User: What chemical problem does this site on a bacterial 14.7 kDa ribonuclease H-like protein pose for an 86-residue minibinder?

Target: MNKEHLWQAWCDGCAHPNPGHIGLGALLLEPDGSRHELSQRSPHSGCNNEAEARALLATLQLARTLQASALLIHCDSDVVVRLAQNASSTEAARLAPLFAEIRAQIKCFDQFELRWIPQHRNTEADHLSRSALGLPTRSPAKPRKRK

Starting binder: VNFTLTPENREFFRRVRAELVRESRREPGEWEIQVIERNPETGVPPITTRVRGVSERLARRYARRLRRRFRSPYIEVRVLAPGEQQ

Advisor: The binder must satisfy an exposed strand's backbone hydrogen bonds, cover nearby leucines and accommodate charges of both signs. Initially, its second strand pairs with target R35 and E37, while its first helix reaches target E30 and T65. Nothing here is measured; structures and binding effects alike are computed. Each round mutates the template, the best binder so far.

User: How's binding affected by I47N?

Advisor: Negatively, the prediction says. I47, on the binder's second strand, rests against target L62. Asparagine probably suits that greasy neighbor poorly, though the variant has no reliable pose to inspect.

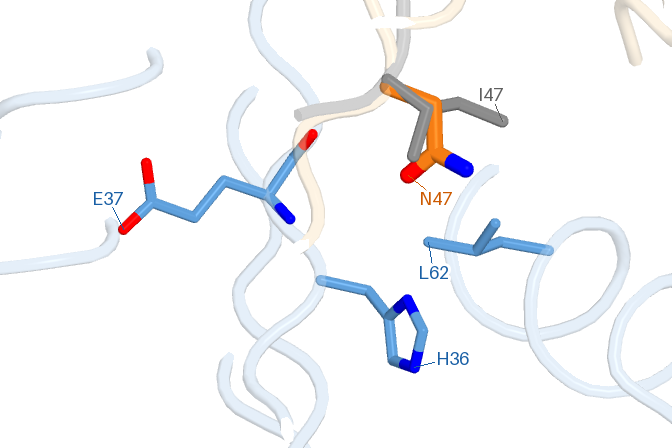
I47N overlaid on the earlier pose, with the old side chain gray, the new orange, and target H36, E37 and L62 blue. These views use one predicted model apiece and draw its polar contacts as dashes; the discussion ignores those that don't recur across predictions.

User: True or false: F3R weakens binding.

Advisor: True, predicted binding weakens. The binder's loop residue F3 covers target L62 and T65. Arginine cannot be placed confidently, but a charge is plausibly unwelcome on that patch.

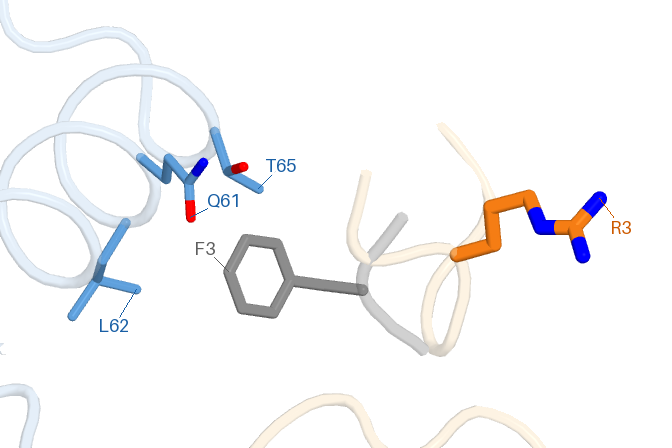
F3R overlaid on the earlier pose, beside target Q61, L62 and T65.

User: Judge A18T with R50V: does binding drop?

Advisor: Yes, it is predicted to drop. Binder A18, in the first helix, only grazes target D32, whereas R50 pairs backbones with target R35 and forms a salt bridge with E37. Valine cannot keep that bridge, but the pose is uncertain and neither mutation is isolated.

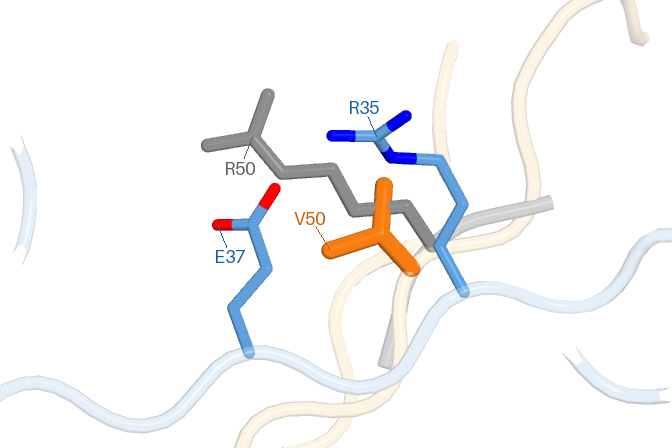
R50V beside target R35 and E37.

User: Does F3L with R52P improve affinity?

Advisor: Yes, predicted affinity improves, and this becomes the template. Binder L3 keeps target T65 but loses L62. On the second strand, P52 brushes target G33, where R52 sat near the positive target R35. Relieving that repulsion may help, although the mutations come together and other contacts rearrange.

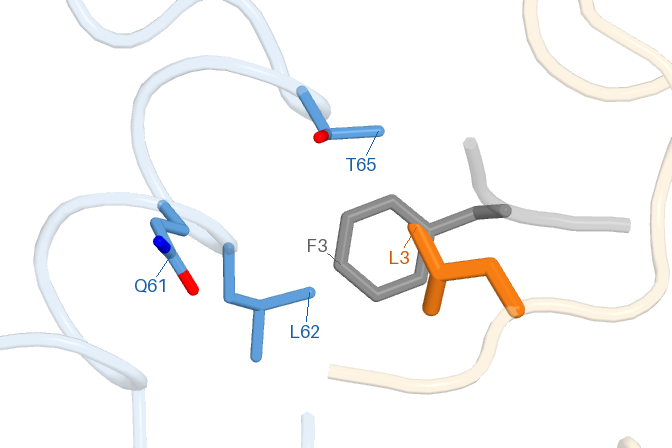
F3L beside target Q61, L62 and T65.

User: How's binding affected by R38H?

Advisor: Very negatively, as modelled. Binder R38, on the first strand, has no lasting target contact, and the variant has no dependable pose. Contacts don't explain this loss.

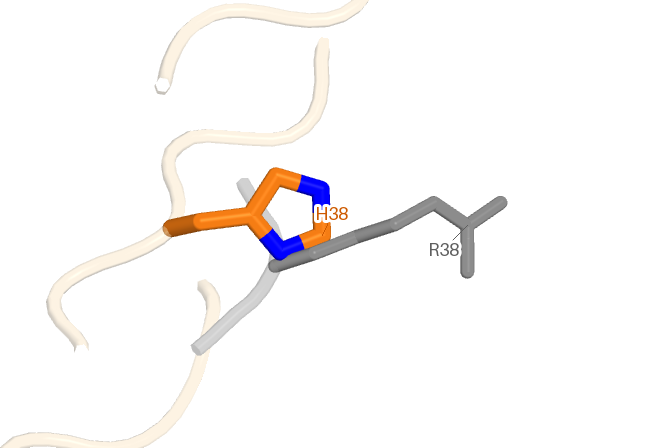
R38H, with no target residue close enough to draw.

User: True or false: I47L makes a weaker binder.

Advisor: False, it is predicted to bind far more strongly and becomes the template. In the preceding template, I47 touches target L38; leucine instead meets target H36 and L62. Moving the side chain's branch one carbon outward apparently improves the fit while preserving hydrophobicity.

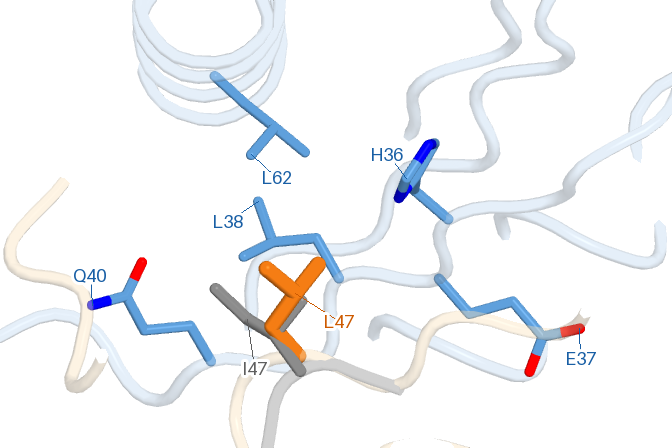
I47L among target H36, L38 and L62.

User: Judge V77I: does binding drop?

Advisor: No, computed binding holds steady. Neither side chain at this third-strand position consistently reaches the target, and the template keeps valine.

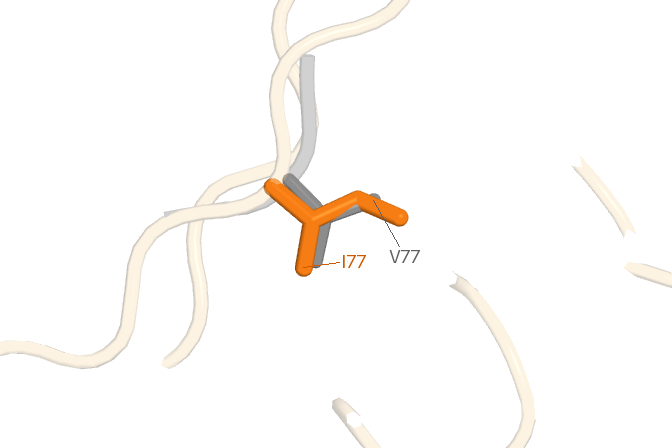
V77I, with no target residue close enough to draw.

User: Tell me whether E11R with L47M improves affinity.

Advisor: No, expected affinity drops sharply. The binder's helical E11 skims target Q67, while L47 sits against target H36 and L62. Flexible methionine may fit less snugly, but without a trustworthy pose, the charge reversal is also a suspect.

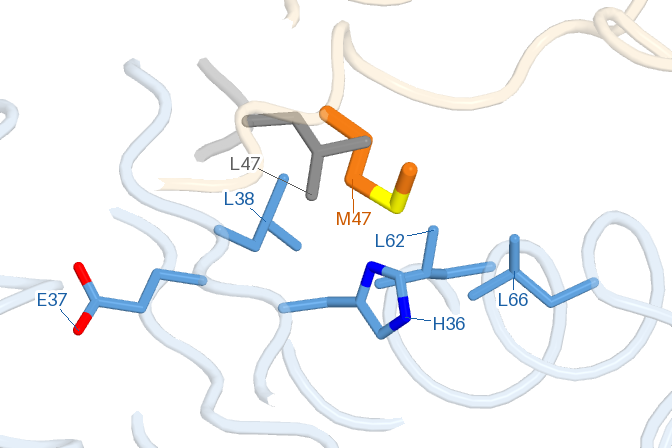
L47M among target H36, L38 and L62.

User: What does P46V do to binding?

Advisor: It greatly strengthens predicted binding and joins the template. Both residues hydrogen-bond to the backbone of target S39, but valine also leans on target Q40. Its preference for strands may favor the pairing. Elsewhere, binder L47 adds target L38, and binder E11 gains a hydrogen bond to target Q67.

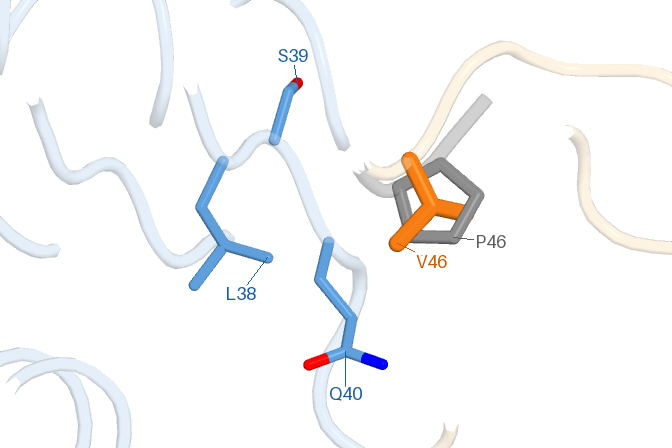
P46V beside target L38, S39 and Q40.

User: True or false: R14K weakens binding.

Advisor: False; modelled binding barely shifts. Lysine preserves this helix position's hydrogen bond to target Q67, although binder E11 loses its own. The template keeps R14.

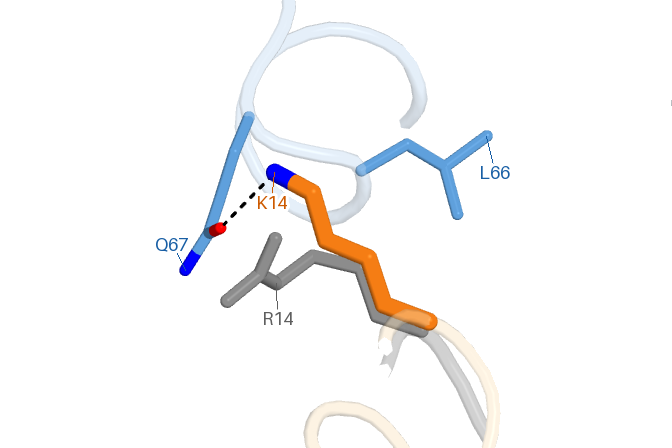
R14K beside target L66 and Q67.

User: Judge N2A: does binding fall?

Advisor: No, it is expected to hold. The binder's loop loses backbone hydrogen bonds from position 2 to target Q40 and from V1 to target Q61, suggesting that neither matters much. N2 stays.

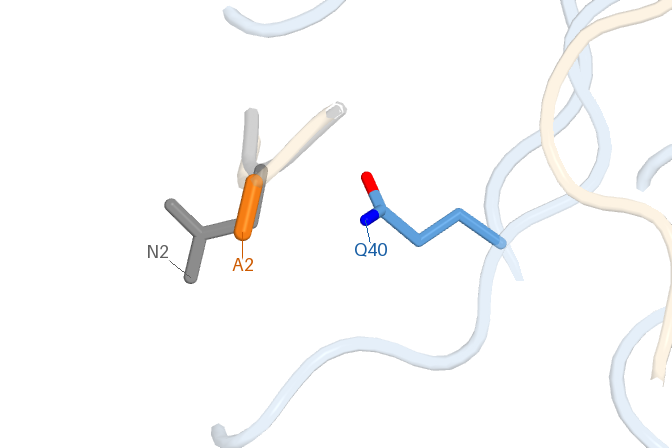
N2A beside target Q40.

User: Does R17Y with P52S improve affinity?

Advisor: No, predicted affinity falls steeply. The binder's helix loses R17's salt bridge to target E30, and its strand loses P52's contact with target G33. Neither replacement finds a steady partner, and the pose shifts. Either loss could be responsible.

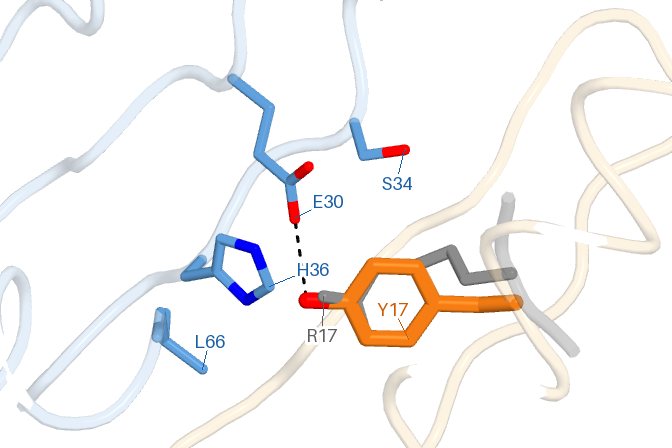
R17Y near target E30, S34 and H36.

User: How's binding affected by V1W?

Advisor: Hardly at all, by prediction. At the binder's tip, valine touches target A58 and Q61; tryptophan spreads across target L38, Q40, Q61 and L62 but loses the backbone hydrogen bond to Q61. Broader coverage brings no evident gain, so V1 stays.

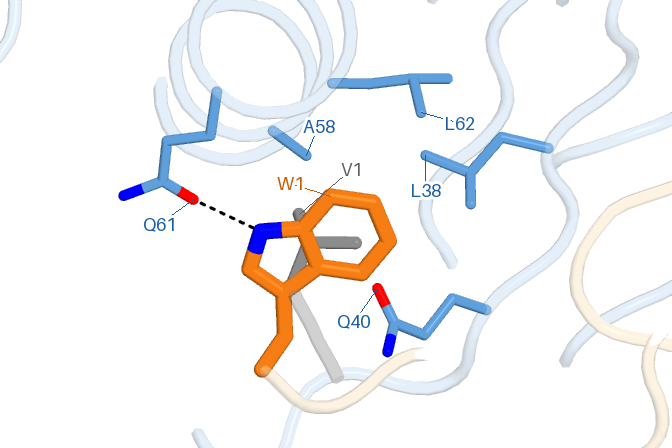
V1W among target L38, Q40, A58, Q61 and L62.

User: True or false: N2M makes binding weaker.

Advisor: False; computed binding is about the same, and the template stands. Methionine retains the hydrogen bond to target Q40, which uses the binder's backbone and so needs no asparagine side chain.

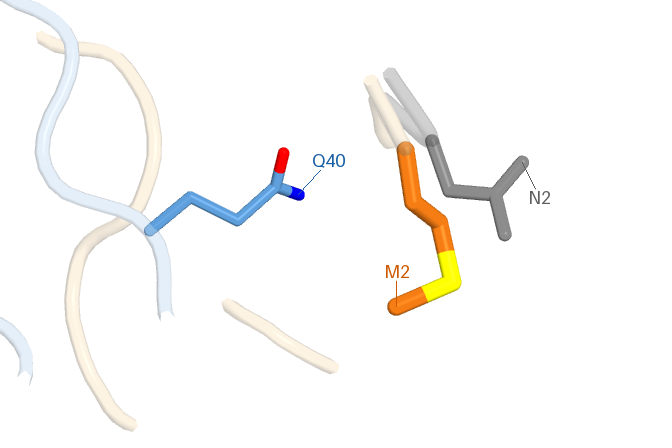
N2M beside target Q40.

User: Judge L47R: does binding drop?

Advisor: Yes, heavily in the prediction. Leucine nestles among target H36, L38 and L62, while arginine retains only L62. Binder E11 also loses its bond to target Q67. A long, charged side chain seems ill suited to this largely nonpolar spot.

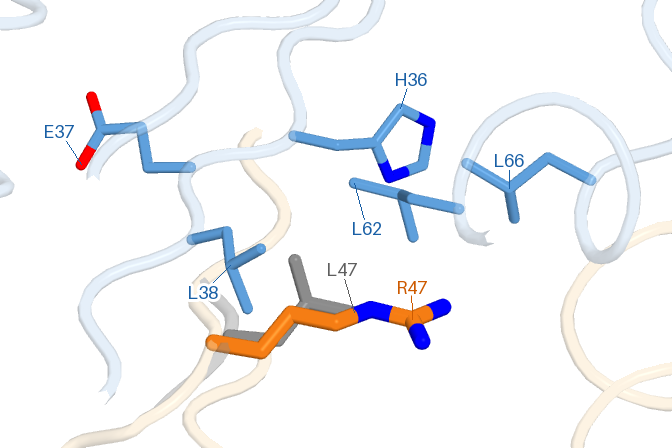
L47R among target H36, L38 and L62.

User: Tell me whether N2S improves affinity.

Advisor: No, predicted affinity is steady, and N2 is retained. Serine keeps the backbone bond to target Q40. With alanine and methionine also tolerated, this side chain appears to contribute little.

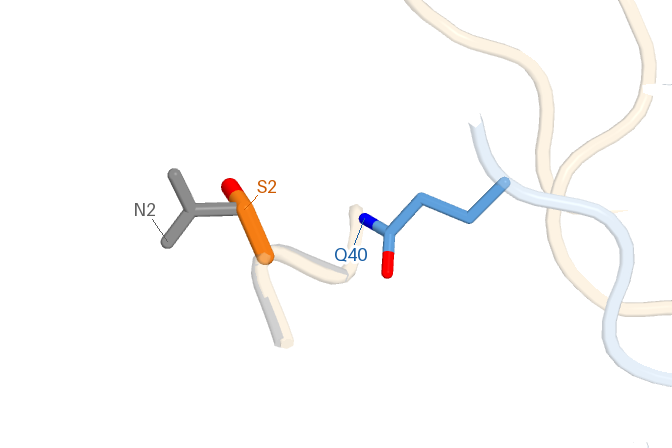
N2S beside target Q40.

User: How's binding affected by R10W with R14P?

Advisor: It suffers badly, as modelled. In the binder's first helix, W10 presses on target T65, which R10 only grazed, but P14 gives up the hydrogen bond to target Q67. Other contacts reshuffle, with binder L47 losing target H36. Proline lacks a backbone NH and may distort the helix, though its effect isn't isolated.

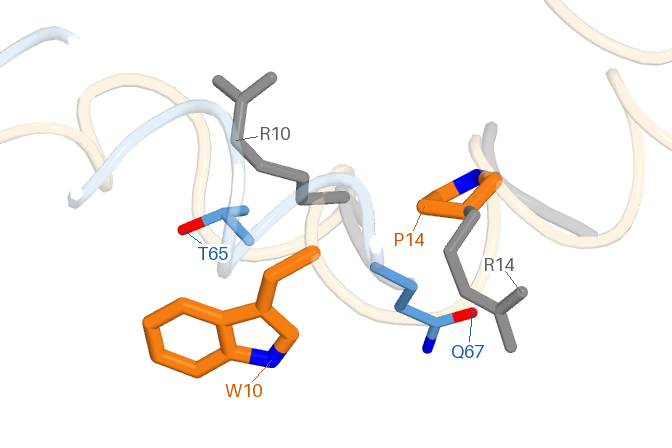
R10W and R14P near target T65 and Q67, with the old binder overlaid on the new pose.

User: True or false: L47Y with R50N weakens binding.

Advisor: True, it is predicted to weaken. Binder Y47 keeps leucine's partners, touches target E37 and hydrogen-bonds to target H36. Binder N50 retains backbone pairing with target R35 but forfeits the salt bridge to E37. That loss or tyrosine's bulk may outweigh the added contacts.

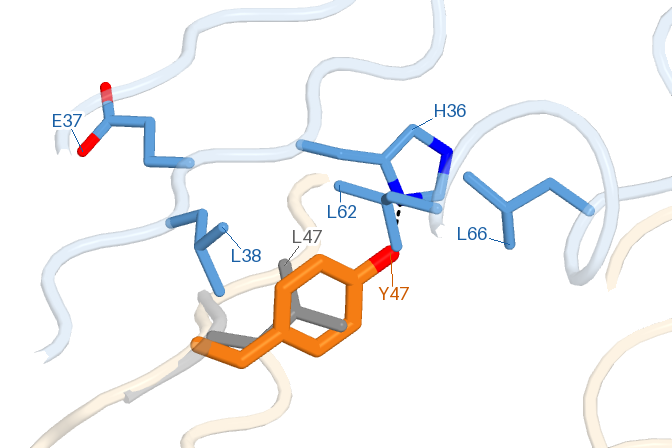
L47Y among target H36, E37, L38 and L62.

User: Which design ranks best overall?

Advisor: The template carrying F3L, P46V, I47L and R52P. It is predicted to bind far better than the start, with a confidently modelled interface.

Final binder: VNLTLTPENREFFRRVRAELVRESRREPGEWEIQVIERNPETGVPVLTTRVPGVSERLARRYARRLRRRFRSPYIEVRVLAPGEQQ

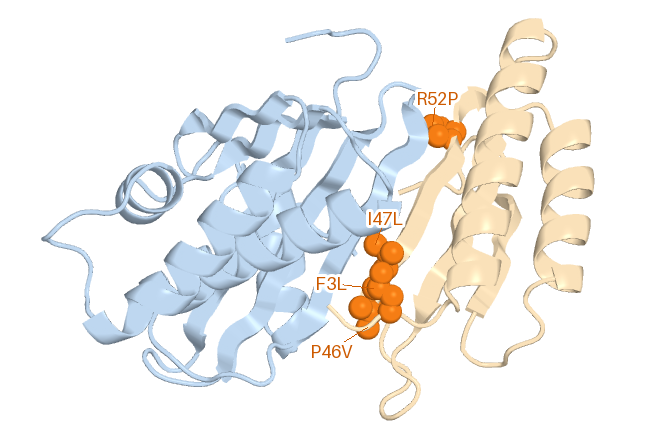
The final complex, with the target pale blue, the binder pale orange and side chains differing from the start as orange spheres.

User: What does this target want from a binder?

Advisor: The predictions favor a paired strand, with binder positions 46, 48 and 50 bonding to the backbones of target S39, E37 and R35. The clearest side-chain preferences are valine at 46, against target Q40, and leucine at 47, among target H36, L38 and L62. Shape seems important at 47, since even isoleucine does much worse.

Around that core, they favor arginines at binder 17 and 50 facing target E30 and E37, and proline rather than a positive charge at 52, although that evidence comes from paired mutations. Binder 14 accepts arginine or lysine as a donor to target Q67, position 3 appears to suit a hydrophobic residue, and positions 1, 2 and 77 tolerate the changes tried.

They disfavor asparagine or arginine at binder 47, arginine at 3 and, tentatively, proline within the first helix. They also favor keeping binder R38 over histidine, even though it makes no steady contact with the target.